# A minibinder against a Nocardiaceae YceI-like protein

The target was the lipid/polyisoprenoid-binding YceI-like domain-containing protein from Nocardiaceae.

Target sequence: MTTSTNDTLLKTGSWALDTAHSAVGFTIRHLGIAKVRGRFTRFETEFVVDETGAATVGATIHLDSFDTGNPDRDAHVRAADFLDVANRPTLTFRADSPVRVAETFTVAGVATLGERSTPVELEVEWGGVQEFPGTGNRHAGFSATGVIDRTALGVGPTAPGLLANSVRIELDIQLIEPA

Starting binder sequence: SMSPEERRALKERFLRLFEENMAQVKTLAEAAELLRQFLIGLVFAPKEDREELRRALNRLAARRMREIGRENPEEQ

This is the structural model for those sequences.
């Protein structure tokens, strides 16, 4: 018996982001008890499979797309005391080394904002490559979770108990198989 | 949406947390920085409560800064 998801079945080449079916979400705790959920609505990915079946993984998140559904809050979070998008417009991620996909796997890498960086580890679930109905394309769908230390990136206030240092990341990423 | 009771509890928790943190600071610079951070945190409070909370933060900070000034005149 062999498992089909571990057989290097990913086609060699660059897998394009399907923005319509992908999401970059986060959750942070306020005052220890209140959850604030949000998303970034504009981002790009790098996912390049080499001839050995290993993938180079990266992402760029455009921070002006920050959205928690509260326009006044969102404007303040974009400002200099928080994200400082005017001087630090993107958060980038790059995996430390090429990865091999499996049903479950980890991606260890580095998140960078301005001149600051912090390690990030993503726990990823993958359901294989499947034809996306109505499109004629095959897709690889990934769900991932992780945690980022916002204070290591210089994001927001650090007073104890006010806002959690850890930001939970929840990703749903659809990639289109290369031609 | 938040009930009136939940809204009041969050206001009280926010101000209590500020008092607890402010009690631990020892210098005027630390007190000023703590105040600045809590003013940033107001973005998570309902818009209608922000001015009330801002005034409360300023009152509590001013009280603590006077205490620090009396305890250590060189910190003024």
């Amino acid at each position: 018996m062999t498992t089909s998801t571990n057989d290097t079945l990913l086609k060699t080449g660059s897998w394009a982001l399907d923005t319509a079916h992908s999401a970059v979400g986060f959750t942070i705790r306020h005052l220890g008890i209140a959850k604030v959920r949000g998303r970034f609505t504009r981002f790009e990915t790098e996912f390049v499979v080499d001839e050995t079946g290993a993938a180079t993984v990266g992402a760029t998140i455009h921070l002006d797309s920050f959205d928690t559904g509260n326009p006044d809050r969102d404007a303040h979070v974009r400002a200099a005391d928080f994200l400082d998008v005017a001087n630090r417009p993107t958060l980038t991620f790059r995996a430390d080394s090429p990865v091999r996909v499996a049903e479950t796997f980890t991606v260890a890498g580095v998140a960078t904002l301005g001149e600051r960086s912090t390690p990030v580890e993503l726990e990823v679930e993958w359901g294989g490559v499947q034809e996306f109905p109505g499109t004629g394309n095959r897709h690889a769908g990934f769900s991932a979770t992780g945690v980022i230390d916002r204070t290591a990136l210089g994001v927001g206030p650090t007073a104890p108990g006010l806002l959690a240092n850890s930001v939970r990341i929840e990703l749903d990423i659809q990639l289109i198989e290369p031609a | 949406s938040m009930s009136p009771e939940e809204r009041r509890a969050l206001k009280e928790r926010f101000l209590r947390l500020f008092e607890e943190n402010m009690a631990q600071v020892k210098t005027l610079a630390e007190a000023a920085e703590l105040l600045r951070q809590f003013l940033i945190g107001l973005v998570f409070a309902p818009k209608e409560d922000r001015e009330e909370l801002r005034r409360a933060l300023n009152r509590l900070a001013a009280r603590r800064m006077r205490e620090i000034g009396r305890e250590n005149p060189e910190e003024q």

The structures and binding effects described here were predicted by a model, and experiments might show something different.

## The first helix and the target loop around Pro160

The first variant introduced p.Asn21Leu into helix 1 of the binder, where Asn21 had made a hydrogen bond to the backbone of target Pro160. Predicted affinity rose. Leu21 lay against the same proline, and binder Leu10 gained a contact with target Ala34. A nonpolar contact with proline may have been worth more than a hydrogen bond for which water competes. This variant became the template, meaning the best design so far, on which new mutations were made and against which they were judged.

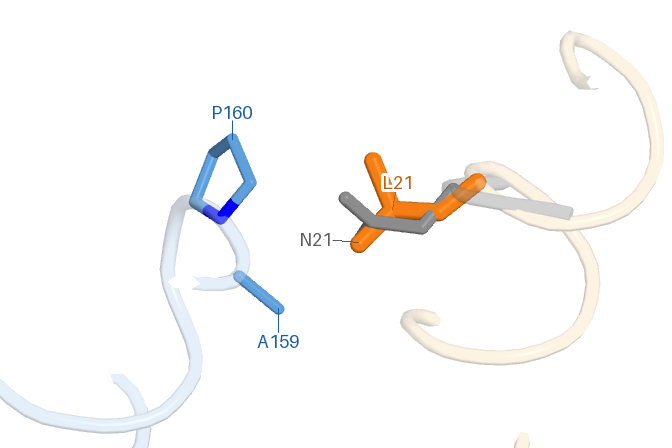
The p.Asn21Leu site, with the old side chain in gray, the new one in orange, and target Ala159 and Pro160 in blue. Here and below, any dashes link polar atoms that lie close in one sampled model; the text follows the consensus of the predictions, so the two can differ.

## The second helix and the surface around target His30 and Arg73

In helix 2, p.Phe44His replaced a ring that nestled among target His30, Val36, Arg73, Phe82 and Leu163. The modelled interaction got weaker, and the template kept Phe44. Histidine stayed against His30 and Arg73 and hydrogen-bonded to the arginine, but lost the hydrophobic partners. Binder contacts with target Pro157 and Ala159 also lapsed. A polar ring probably suited this partly oily pocket poorly.

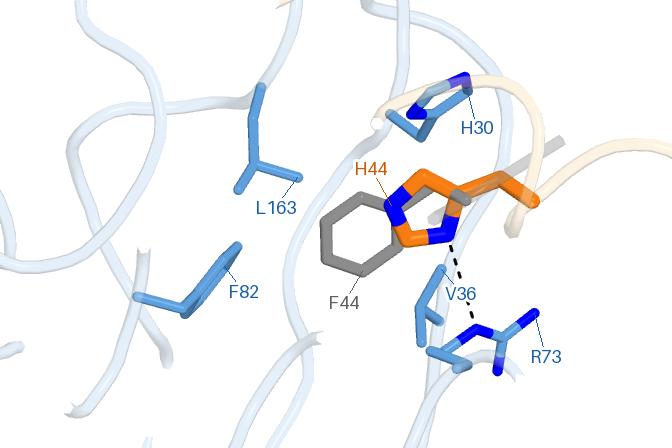
Binder mutation p.Phe44His among target His30, Val36, Arg73, Phe82 and Leu163.

The next variant paired p.Leu39Gln with p.Val43Arg in the same helix. Leu39 had no lasting contact with the target, whereas Val43 rested on target Arg73 and His76. Together the mutations were predicted to be harmful, and neither was kept. Gln39 found no regular partner, while Arg43 hydrogen-bonded to His76 but no longer touched Arg73. Placing a positive charge near that target arginine may have been costly, although the glutamine could also have contributed.

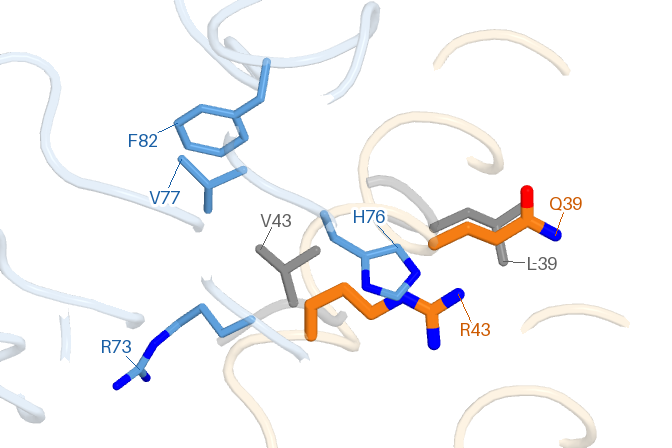
Mutations p.Val43Arg and p.Leu39Gln, shown with target Arg73, His76, Val77 and Phe82.

Another pair was p.Gly41Glu in helix 2 and p.Arg50Met in helix 3. Gly41 had only grazed target His30 and Leu162, and Arg50 had been similarly loose with target Asn70, Asp72 and Arg73. Predicted affinity fell sharply, so the template stood. Glu41 hydrogen-bonded to His30 and pressed against target Pro157 and Leu162, while Met50 made no consistent contact. Binder Gln37 and Phe38 both lost their packing against target Ala159. Forcing a carboxylate into a tight, largely nonpolar space was a plausible cause, but its effect could not be separated from the loss of arginine.

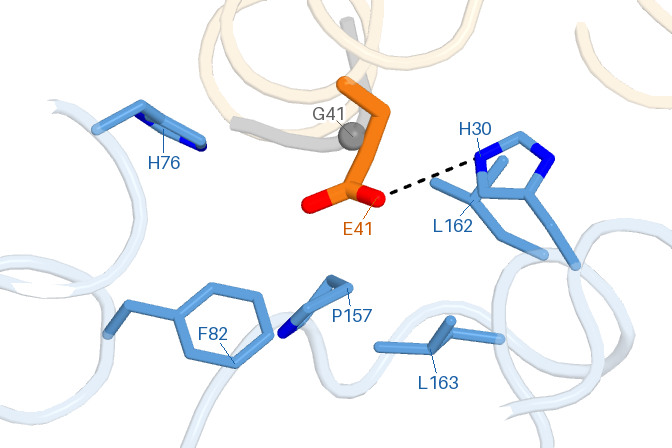
The p.Gly41Glu site with nearby target residues, including His30, Pro157 and Leu162.

With p.Phe44Leu, an aliphatic side chain took the place of the ring that touched target His30, Val36, Arg73, Phe82 and Leu163. The mutation was predicted to be harmless, though it brought no clear gain and was not adopted. Leucine reached only His30 and Leu163. Since it shed contacts without the penalty seen for histidine, nonpolar character seemed to matter more here than touching every wall of the pocket.

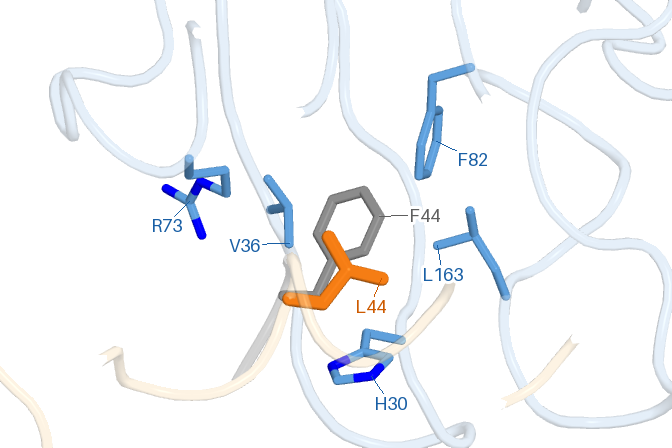
Target His30, Val36, Arg73, Phe82 and Leu163 around binder mutation p.Phe44Leu.

At the same position, p.Phe44Tyr added a hydroxyl to the ring in that pocket. Predicted affinity decreased greatly, and phenylalanine stayed. Tyr44 retained all the old partners, and the only loss was between binder Ile40 and target Pro157, so the contacts hardly explained the size of the drop. The hydroxyl may have been crowded, or buried without a hydrogen-bond partner.

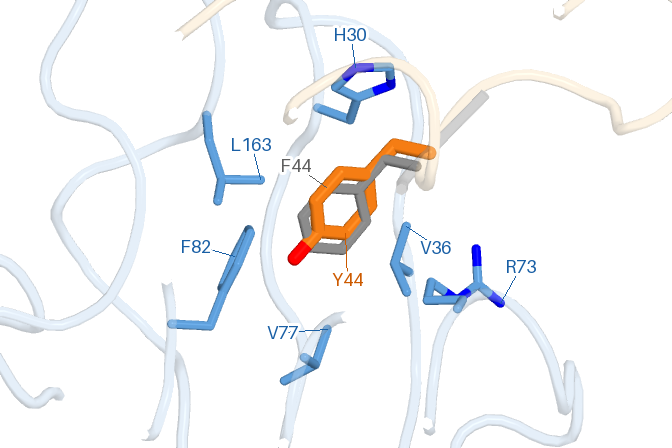
Mutation p.Phe44Tyr beside target His30, Val36, Arg73, Val77, Phe82 and Leu163.

## The target loops around Leu31 and Ala159

In helix 1, p.Arg13Val removed an arginine that lay along target Leu31 and Ile33 and hydrogen-bonded to the Leu31 backbone. Predicted affinity was essentially unchanged, and the template retained Arg13. Valine only brushed those residues, which suggested that the arginine's contacts contributed little overall.

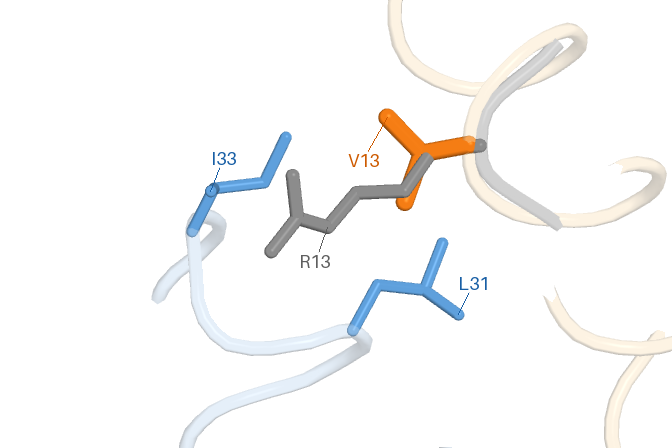
The p.Arg13Val site facing target Leu31 and Ile33.

The mutation p.Phe38Val shortened a helix 2 side chain that rested against target Ala159 and Leu162. It was expected to reduce affinity substantially and was dropped. Val38 kept Leu162 but lost Ala159. Farther away, binder Leu10 and Arg13 lost target Ala34 and Ile33, respectively, and binder Arg50 came near the like charge of target Arg73. Such scattered changes hinted that the large ring helped seat the binder's helices as well as touching the target.

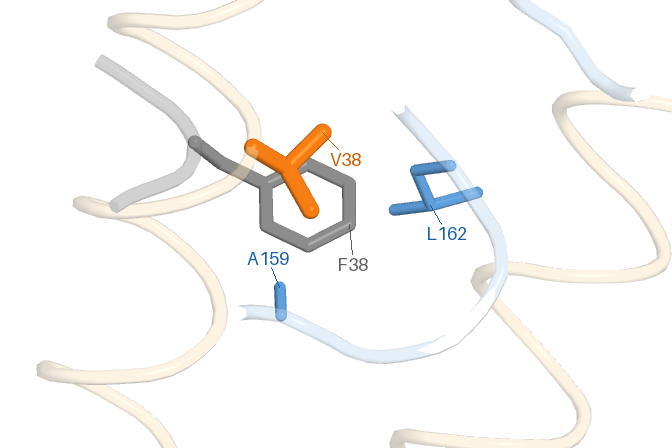
Binder mutation p.Phe38Val with target Ala159 and Leu162.

Next door, p.Gln37Trp replaced a glutamine that ran along target Pro157, Thr158 and Ala159, hydrogen-bonding to the backbone of the latter two and to the threonine side chain. The modelled interaction got much weaker, leaving the template unchanged. Tryptophan leaned on target Asp81, Gly156 and Pro157 with none of those bonds, and binder Phe38 and Ile40 lost contacts with the same loop. The glutamine amide, which can both donate and accept hydrogen bonds, probably held this loop in a way the bulky indole could not.

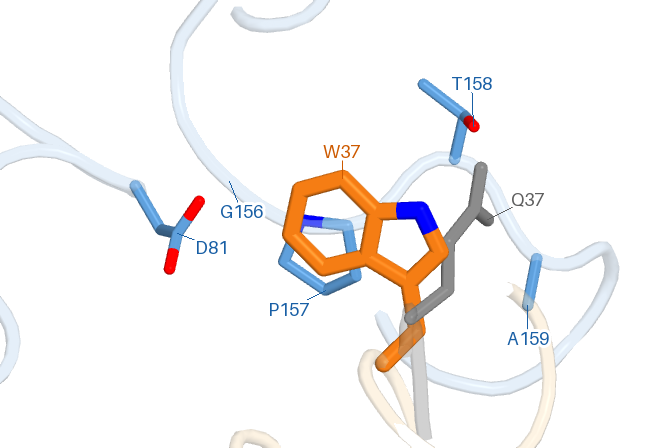
Mutation p.Gln37Trp alongside target Asp81, Gly156, Pro157, Thr158 and Ala159.

Back in helix 1, p.Phe14Gln put a polar side chain where a ring had touched target Leu31 and Leu162. Predicted affinity increased, and Gln14 joined Leu21 in the template. The glutamine kept only the Leu31 contact, while the backbone of binder Phe44 gained a hydrogen bond to target His30. Removing the ring may have let the neighbouring interface settle more comfortably.

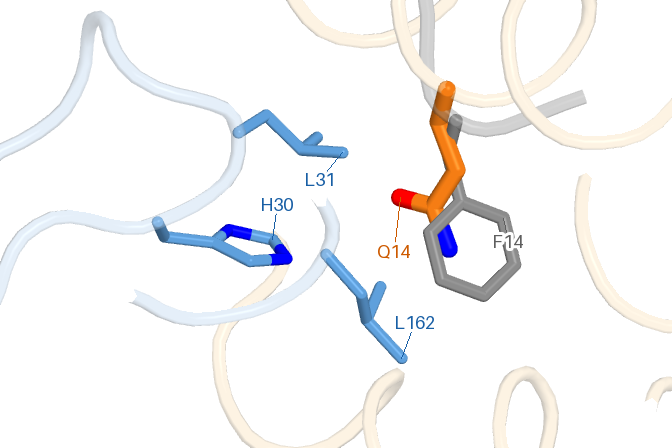
The p.Phe14Gln site near target His30, Leu31 and Leu162.

## The binder face opposite target His30 and Leu162

On this template, p.Phe44Tyr was combined with p.Ala45Glu in the loop after helix 2. Besides its backbone bond, Phe44 had touched target His30, Val36, Arg73, Val77, Phe82 and Leu163, while Ala45 had just skimmed His30. The pair was predicted to be very harmful and was discarded. Glu45 lay against His30, but Tyr44 lacked the backbone bond and the Val77 contact. Tyrosine's earlier result made it the likely cause, leaving the glutamate's own effect unknown.

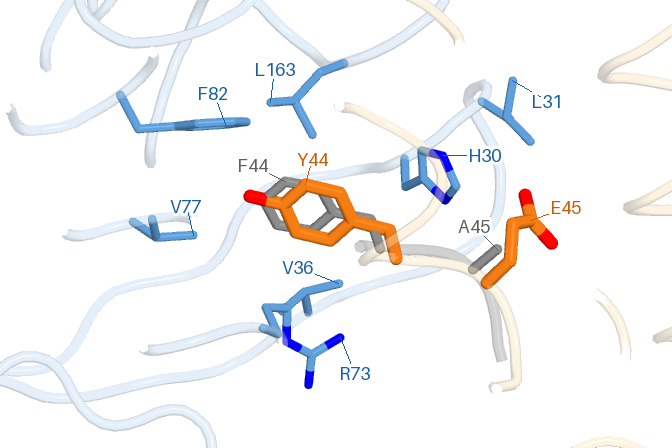
Mutations p.Phe44Tyr and p.Ala45Glu among target residues including His30, Arg73, Val77 and Phe82.

Within helix 2, p.Leu34Ala accompanied p.Phe38Gln. Leu34 had made only glancing contact with target Ala159, and Phe38 had sat against Ala159 and Leu162. Predicted affinity fell steeply, and neither mutation was carried forward. Ala34 had no stable partner, and Gln38 traded the ring's contacts for a hydrogen bond to the backbone of target Pro160. The binder shifted on the target, gaining some contacts while its Leu10 and Arg13 came away from target Leu31. This fitted a seating role for Phe38, although trimming Leu34 may also have mattered.

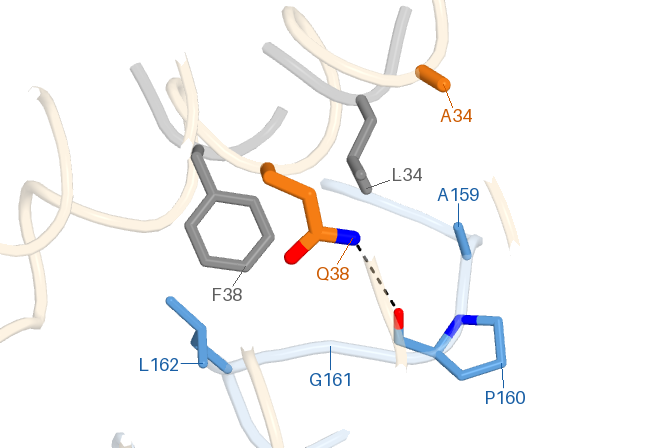
Mutations p.Phe38Gln and p.Leu34Ala opposite target Ala159, Pro160, Gly161 and Leu162.

The mutations p.Gly41Ala and p.Ala45Phe enlarged two small residues, in helix 2 and the following loop, that had scarcely reached target His30. This combination was expected to enhance affinity, and both entered the template. Ala41 met target Leu162, Phe45 covered target His30 and Leu31, and binder Arg50 formed a salt bridge with target Asp72. Binder Phe38 lost target Ala159, and the Phe44 backbone bond disappeared. Added nonpolar contact, perhaps with alanine's greater preference for a helix, apparently outweighed those losses, but neither mutation could be credited alone.

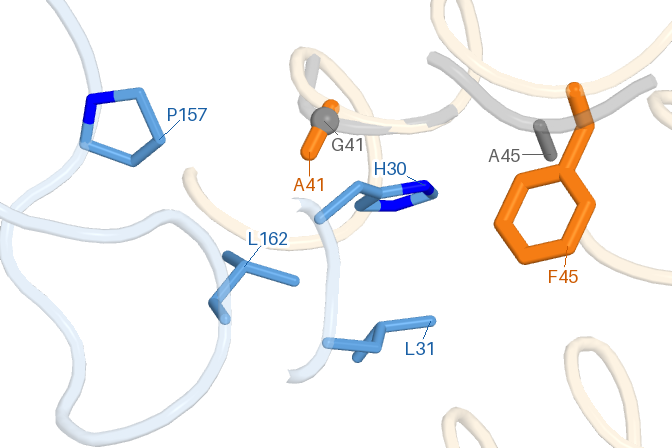
Mutations p.Gly41Ala and p.Ala45Phe with target His30, Leu31, Pro157 and Leu162.

In helix 1, p.Leu17Ala cut back a side chain that sat against target Gly161 and Leu162. The modelled interaction became far weaker, so Leu17 remained. Alanine made no persistent contact with the target, and contacts elsewhere were unchanged. The leucine's hydrophobic reach to this loop therefore appeared to be important in itself.

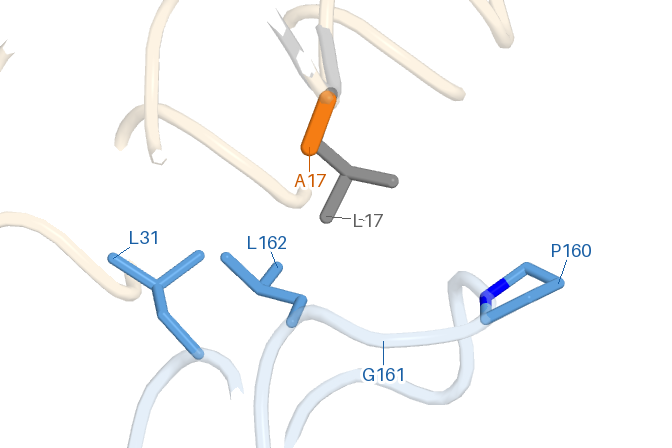
The p.Leu17Ala site with target Leu31, Pro160, Gly161 and Leu162.

In the binder loop, p.Phe45Gln exchanged the ring lying over target His30 and Leu31 for an amide. Predicted affinity held about level, and the template kept Phe45. Gln45 touched His30 but not Leu31, while binder Phe44 regained its backbone hydrogen bond to His30, possibly in compensation. An aromatic ring thus seemed unnecessary at position 45, though this did not prove that Ala41 alone had produced the earlier gain.

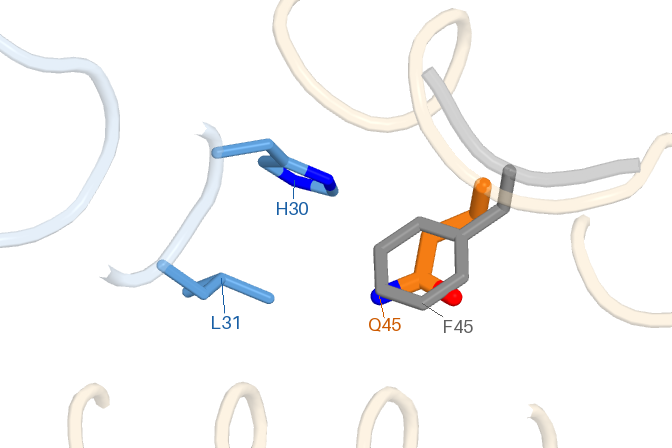
Binder mutation p.Phe45Gln next to target His30 and Leu31.

## The interface as a whole

The best design carried p.Phe14Gln, p.Asn21Leu, p.Gly41Ala and p.Ala45Phe. Its predicted affinity was far above that of the starting binder, and its interface was modelled with confidence.

Final binder sequence: SMSPEERRALKERQLRLFEELMAQVKTLAEAAELLRQFLIALVFFPKEDREELRRALNRLAARRMREIGRENPEEQ

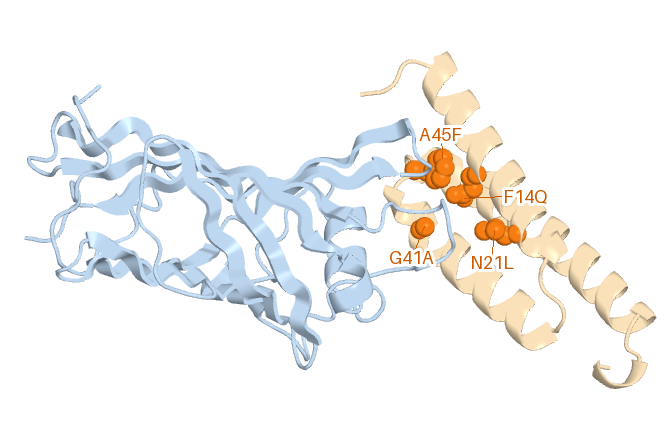
The whole final complex, with the target in pale blue, the binder in pale orange, and side chains that differ from the start as orange spheres.

The predictions favored a binder that held the target loop from Pro157 to Leu163 with both nonpolar bulk and hydrogen bonds. That meant large hydrophobic side chains at binder positions 17 and 38, against target Leu162, and glutamine at 37 to bond with the loop backbone. Position 44 needed a nonpolar residue, either phenylalanine or leucine, beside target His30 and Leu163. Binder Leu10, Ile40 and the salt bridge from Arg36 to target Asp81 also belonged to the interface, but their importance went untested.

Around this core, the predictions preferred glutamine to phenylalanine at binder position 14 and leucine to asparagine at 21, although Leu21 was no longer a steady contact in the final complex. They also favored alanine at 41 together with phenylalanine or glutamine at 45, and tolerated valine at 13. They disfavored shrinking Leu17 or Phe38, tryptophan at 37, and histidine or tyrosine at 44. Charged side chains at 41 and 43 also looked best avoided, though that evidence came only from paired mutations.